The surface this nanobody covers is a mix of strands and loops, with acidic side chains, an arginine and exposed hydrophobic residues lying close together. It belongs to a bacterial lipoyl-binding domain-containing protein, of which the sequence here may be a single domain.

Target: MPIVAETAGTLWKIIAAPGAAQARDATLVIIESMKMEIPVEAPADGYVVEYRVTEGELVEEGQVLALYIPAD

Starting nanobody: QVQLQESGGGLVQPGGSLRLSCAASGSTDGIGRMGWYRQAPGKQRELVAAINRRGIATYADSVKGRFTISRDNAKNTVYLQMNSLKPEDTAVYYCTAYDKLVHTRYWGQGTQVTVSS

In silico complex, binder last:
């Protein structure tokens, strides 16, 4: 399932390593928007397969940031 | 479909306090971050505060130390405690919620907050 940006901003940090197990609501990446750090969180237990973005990249609202595999 | 119902707005003197509430109803299983934006006449809408399901809050610099956001996940309700209110806080306050399963943002109808002597 896609992980998408809920707001435009700069991809500030990638937190979750691809393949690492994540609980629902765990922080995957942080977007900086208007000087605020906006975490993008896991929608379910699972893991990131790959990132489609890199740190420092400008992202748009609705942009796909990563591919995610839910555990169930 | 998600509906957001705000309450708690009103008229208050400078230095006063108000507590806003916003309850989400409908298909709420995918709702992650909830929060508040505000818009004053002639200005752009700005994010005030947001809080995720884990209780991690983010605040605009203009409200840090004065406003506190909280949520009750069992009730799908978010609260904004606004203390030390200033005339520049006068705005319509809109509740927002983001559904991270269907990638959709929902908005409330807005509640007026007026800070005036």

All structures and outcomes here are computed, and none comes from an experiment. Numbering runs sequentially along each chain and follows no antibody scheme. Each variant is built on, and compared with, the best design so far, called the template.

## Variant 1: R33Y and R53E

The binder's R33, in CDR1, forms salt bridges with target E6 and E41, and lies against P39 while hydrogen-bonding to its backbone. R53, in CDR2, pairs with target D25, close to the like-charged R24. Here R33Y with R53E sharply lowers predicted binding, and no reliable pose emerges. Both swaps remove a positive charge facing an acid, a likely cause, though their shares cannot be separated. The template stays.

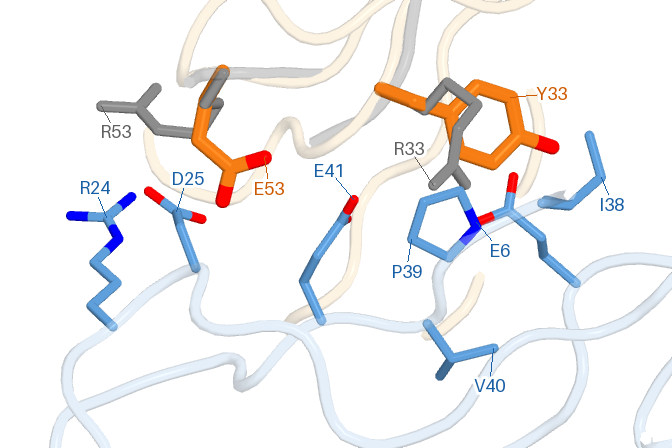
R33Y and R53E laid onto the template's pose near target E6, D25 and E41, with old side chains gray, new ones orange and target residues blue. Each close-up shows one of several predicted models, with close polar atoms joined by dashes; a bond that most other predictions lack is treated as absent in the text.

## Variant 2: K100Y

K100, in CDR3, makes a salt bridge with target D25, hydrogen-bonds to the A42 backbone and rests on P43. The K100Y variant's predicted grip is far tighter than before. Tyrosine keeps the P43 contact and hydrogen-bonds to both R24 and D25. A neutral hydroxyl that can donate and accept probably suits this oppositely charged pair better than a lysine does. K100Y joins the template.

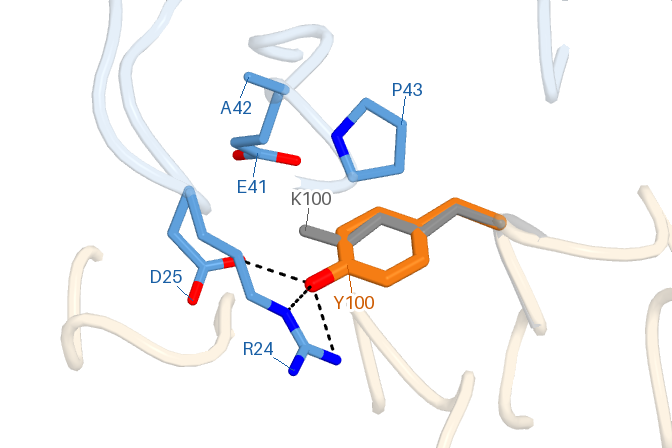
K100Y beside target R24, D25 and P43.

## Variant 3: Y100L and H103N

Y100 bonds to target R24 and D25 and covers P43, while H103, also in CDR3, lies on V4. Upon Y100L and H103N, the modelled complex forms about as readily. Leucine retains only P43, but asparagine stays on V4 and adds a hydrogen bond to the P2 backbone, and binder R105 gains one to the E6 backbone. Gains may offset losses. Neither swap is kept.

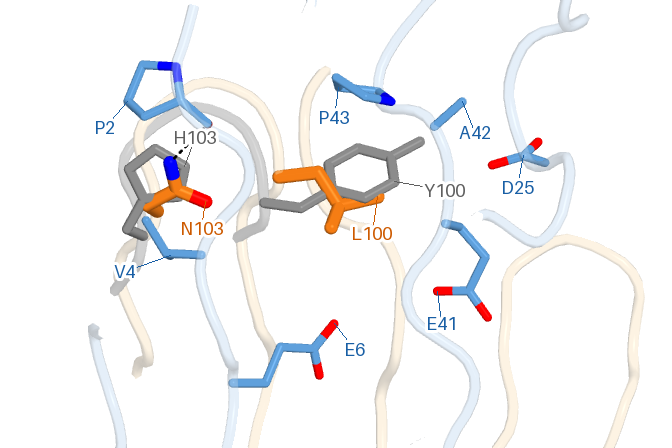
Y100L and H103N with target P2, V4, D25 and P43.

## Variant 4: R33F

R33 touches target E6, I38 and P39, bonds to the P39 backbone and pairs with E6 and E41. Here R33F alone greatly lowers predicted binding, leaving no trustworthy pose. Phenylalanine offers bulk without charge or hydrogen bonds, so arginine's polar end is probably what this site needs. R33 remains.

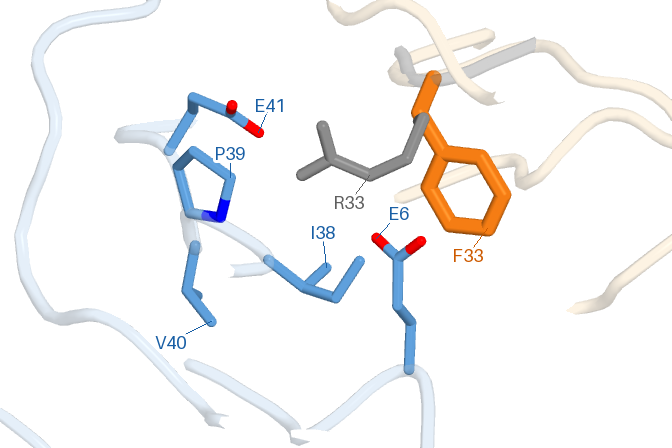
R33F laid onto the template's pose among target E6, I38, P39 and E41.

## Variant 5: Y100D and H103W

These swaps replace the tyrosine at target R24, D25 and P43 and the histidine on V4. The variant's predicted grip is looser than before. Tryptophan spreads over P2 and V4, but aspartate only grazes P43 and loses the hydrogen bonds. A short acid seems a poor substitute near D25, although the tryptophan may contribute to the loss. The template is unchanged.

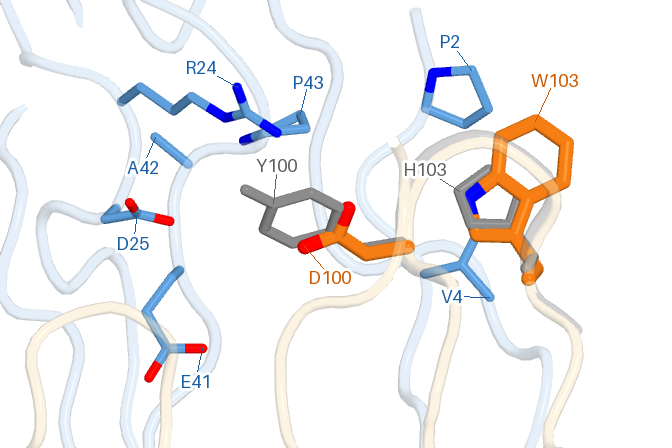
Y100D and H103W near target P2, V4, R24, D25 and P43.

## Variant 6: Y98W and L101I

In CDR3, Y98 leans on target E6 and L101 just brushes P43. Upon Y98W and L101I, the modelled complex forms more readily. Tryptophan reaches V4 as well as E6, while isoleucine only skims M1 and P43. Binder H103 now also sits against P2 and bonds to its backbone. Fuller coverage of the target's first strand plausibly explains the gain, which belongs to the pair. Both swaps enter the template.

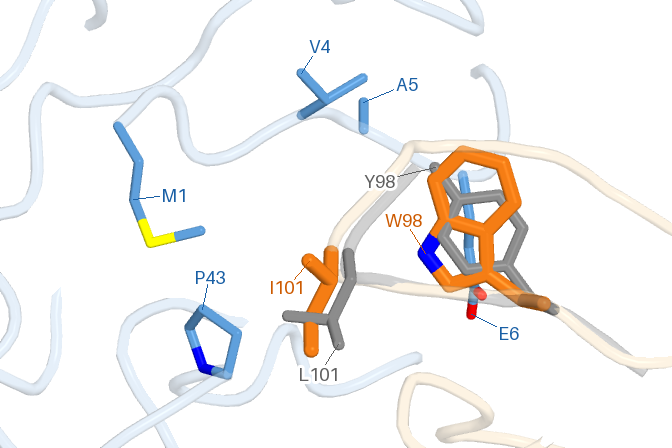
Y98W and L101I with target M1, V4, E6 and P43.

## Variant 7: R53Q and Y100I

R53 pairs with target D25. Y100 bonds to R24 and D25, and in this template lies against E41 as well as P43. Here R53Q with Y100I lowers predicted binding steeply, and the binder finds no dependable placement. Removing the charge and the hydroxyl together probably leaves D25 without its polar partners. Both swaps are dropped.

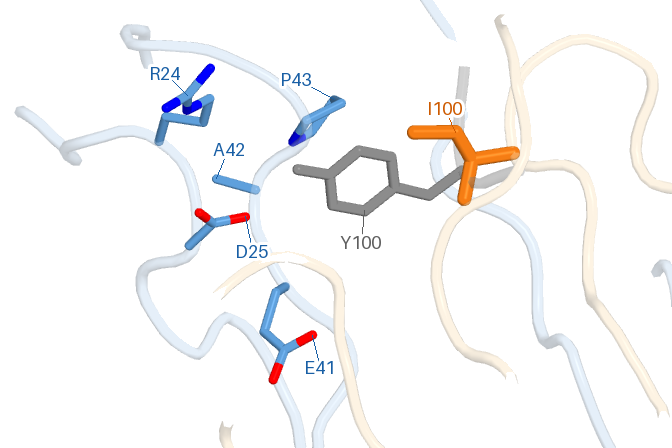
Y100I near target R24, D25, E41 and P43.

## Variant 8: R105L

R105, in CDR3, forms a salt bridge with target E6. The R105L variant's predicted grip is much looser than before. Leucine still touches E6 but cannot balance its charge, and binder R33 no longer packs against that glutamate. Since this swap stands alone, it points to the charge pair as important. R105 stays.

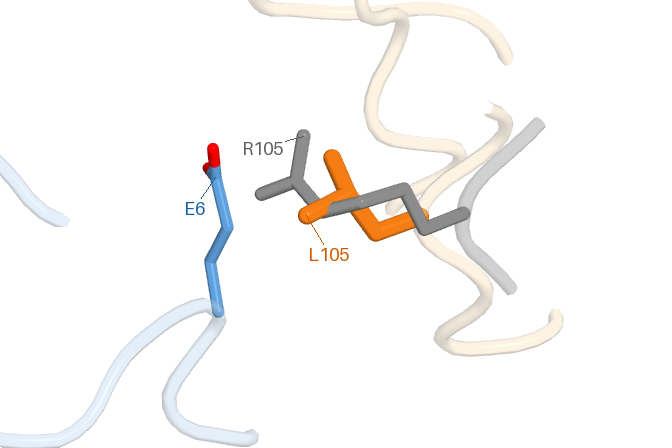
R105L next to target E6.

## Variant 9: D29E and R53Y

D29, in CDR1, makes a backbone hydrogen bond to target R24, and R53 holds D25. Upon D29E and R53Y, the modelled complex forms far less readily, with no convincing pose. A backbone bond should depend little on the side chain, so the lost charge at 53 is the likelier cause, though it is not isolated. The template holds.

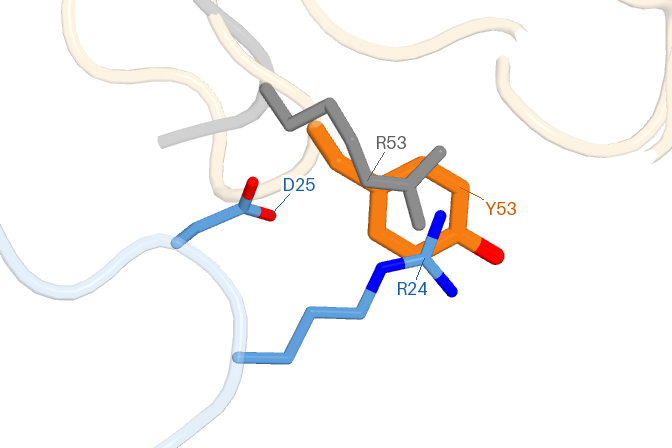
R53Y beside target R24 and D25.

## Variant 10: R53K and R105H

The binder's R53 and R105 form salt bridges with target D25 and E6, respectively. Here R53K with R105H lowers predicted binding by a wide margin. Lysine still touches D25 and sits near R24, but makes no salt bridge. Histidine touches E6 and bonds to its backbone, also without a charge pair. Losing these bridges probably outweighs a new contact between binder W98 and target A5. Both arginines are retained.

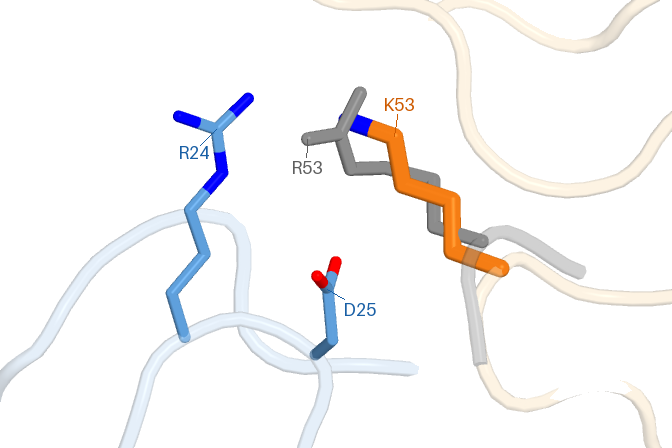
R53K beside target R24 and D25.

## Variant 11: Y100V and H103W

Y100 spans target R24, D25, E41 and P43, while H103 covers P2 and V4 and bonds to the P2 backbone. This variant's predicted grip is far looser than before. Tryptophan reproduces the histidine's contacts, whereas valine keeps only P43. That makes position 100 the more evident source of the loss, without clearing the tryptophan. Neither swap carries forward.

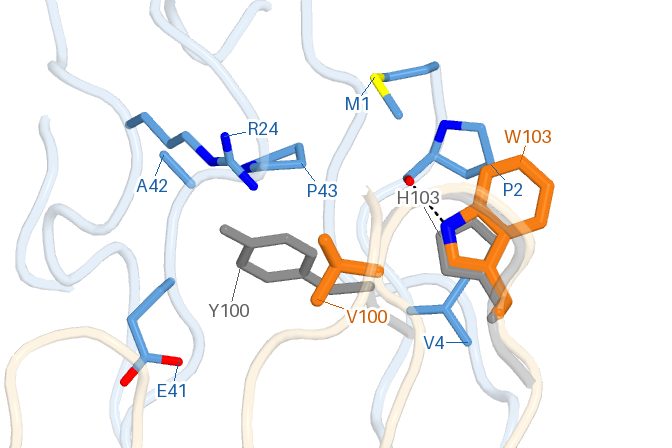
Y100V and H103W with target P2, V4, R24, E41 and P43.

## Variant 12: Y100V and I101Q

The tyrosine at target R24, D25, E41 and P43 is now swapped along with I101, which skims M1 and P43. Upon Y100V and I101Q, the modelled complex forms less readily. Valine again holds only P43, probably the main cost, and glutamine stays as peripheral as isoleucine. The contacts do not show why this loss is smaller than the previous one. The template stays.

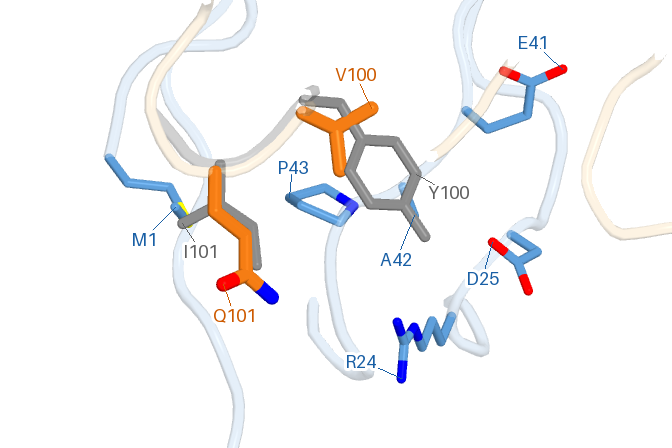
Y100V and I101Q near target M1, R24, D25 and P43.

## Variant 13: N52Q and Y59F

In CDR2, N52 lies against target E41 and hydrogen-bonds to it, while Y59 grazes M36. Here N52Q with Y59F lowers predicted binding. Phenylalanine remains marginal, and glutamine keeps E41 while reaching P39 and its backbone. However, binder R33 loses its bonds to those same residues, and binder T58 slips off M36. The longer amide may be displacing the arginine. Both swaps are set aside.

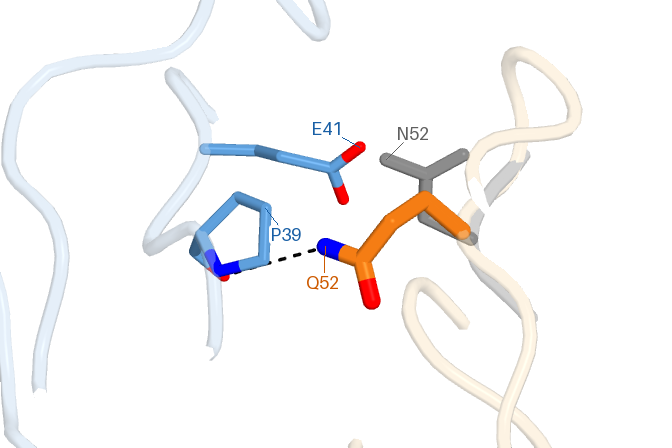
N52Q with target P39 and E41.

## Variant 14: Y100F

Y100 rests on target E41 and P43 and hydrogen-bonds to R24 and D25; Y100F removes only its hydroxyl. The variant's predicted grip is much looser than before. The ring keeps just P43, and binder D29 loses its backbone bond to R24. The hydroxyl therefore appears central to holding this loop, although leucine was tolerated alongside H103N on an earlier template. Y100 remains.

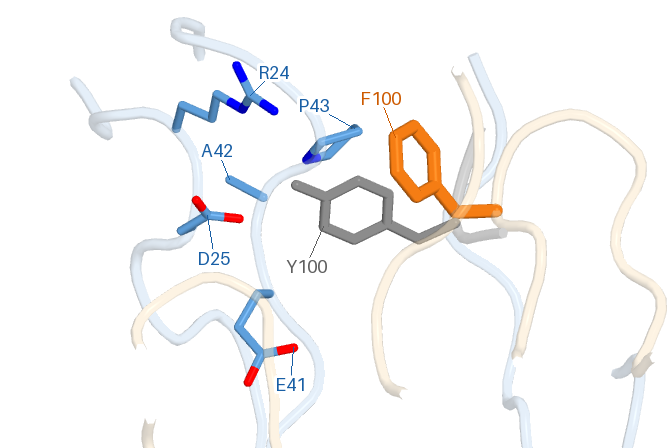
Y100F near target R24, D25, E41 and P43.

## Variant 15: R33N and I101L

R33 links target E6, E41 and the P39 backbone, while I101 only brushes M1 and P43. Upon R33N and I101L, the modelled complex forms far less readily and has no credible pose. Leucine already occupied 101 in earlier templates, so suspicion falls on asparagine, which is polar but short and uncharged. The template is kept.

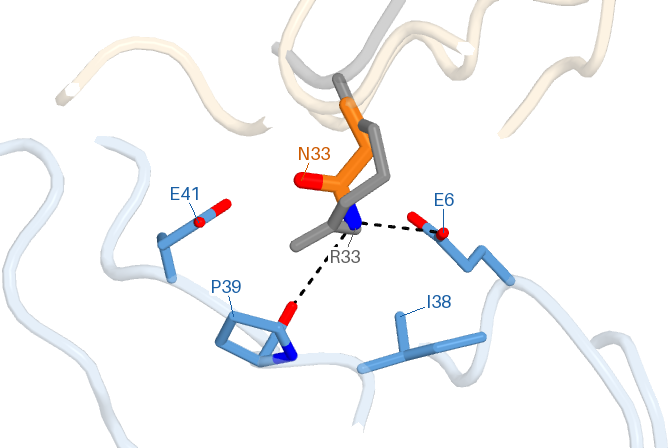
R33N among target E6, I38, P39 and E41.

## Variant 16: D29R and R54K

D29 makes its backbone bond to target R24, and R54, in CDR2, leans on D25 without a salt bridge. Here D29R with R54K keeps predicted binding about steady. Both contacts survive, even with the charge at 29 reversed, which suggests that neither depends on the exact side chain. The swaps are not adopted.

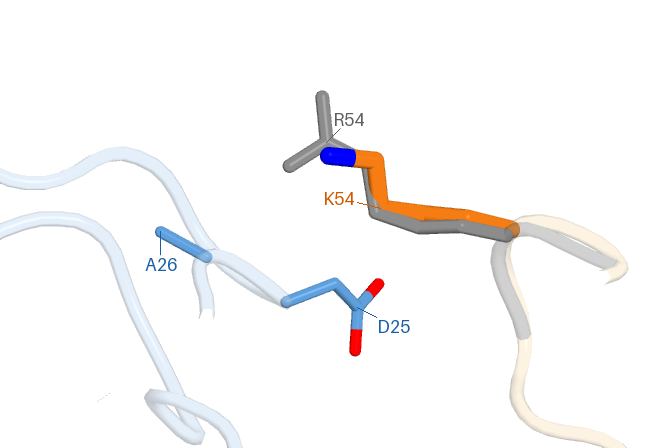
R54K beside target D25 and A26.

## Variant 17: Y59W

Y59 sits at the edge of the interface, in faint contact with target M36. The Y59W variant's predicted grip is hardly tighter or looser than before. Tryptophan also only grazes M36, so the larger ring apparently finds nothing more to cover. The template is unchanged.

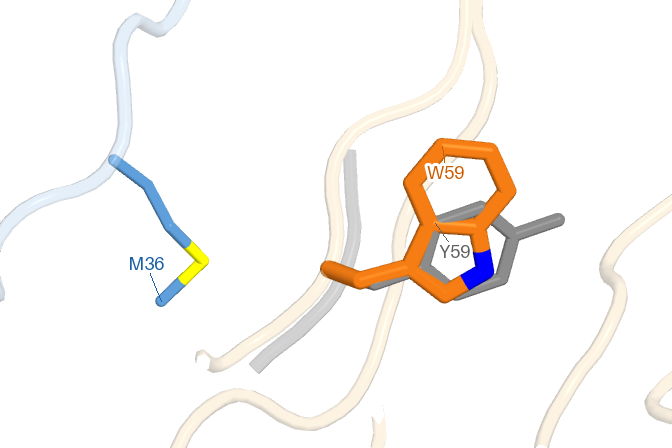
Y59W near target M36.

## Variant 18: T58N and Y59T

T58, in CDR2, lies on target M36 and bonds to the E37 backbone, next to the lightly touching Y59. Upon T58N and Y59T, the modelled complex forms more readily. The new residues repeat the old contacts, while the binder's framework residue L47 now reaches M34 as well as M36. A small shift toward the methionines may help, but the contacts explain little and neither swap is isolated. Both enter the template.

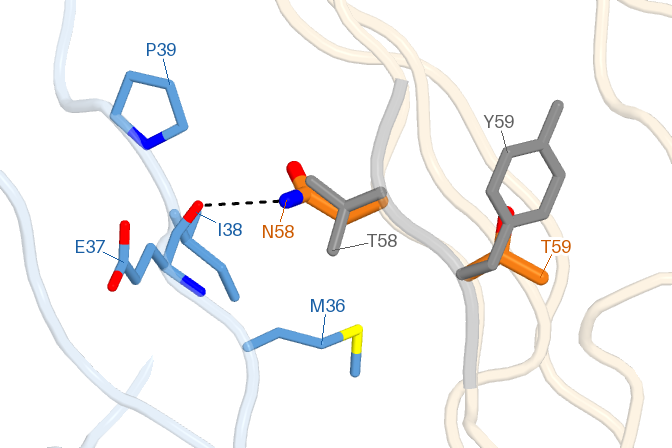
T58N and Y59T along target M36, E37, I38 and P39.

## What this target wants

The best design overall carries T58N, Y59T, Y98W, K100Y and L101I. It has a confidently modelled interface and is predicted to bind far better than the starting nanobody.

Final nanobody: QVQLQESGGGLVQPGGSLRLSCAASGSTDGIGRMGWYRQAPGKQRELVAAINRRGIANTADSVKGRFTISRDNAKNTVYLQMNSLKPEDTAVYYCTAWDYIVHTRYWGQGTQVTVSS

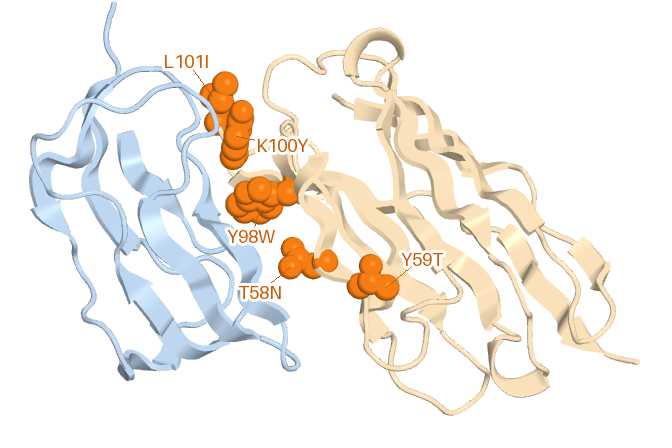
The final complex, with the target pale blue, the binder pale orange and side chains that differ from the start as orange spheres.

The predictions favor arginines facing the target's acids: binder R33 between E6 and E41, R105 at E6, and R53 at D25. Single swaps support 33 and 105. Position 53 was only changed in pairs, but every such variant fares far worse, including the one with lysine. At binder position 100 the predictions favor tyrosine, with its ring on target P43 and its hydroxyl serving R24 and D25.

Around this polar core, they favor covering the target's hydrophobic residues, with binder W98 and H103 over V4 and P2, and L47 and N58 at the methionines. The gains from W98 with I101 and N58 with T59 are known only as pairs. A short amide at binder position 52 seems to leave R33 room at E41, while 29, 54 and 59 look more permissive. The changes to avoid, on these predictions, are trading a salt-bridging arginine for neutral bulk, stripping the hydroxyl from Y100, and adding a contact that displaces R33.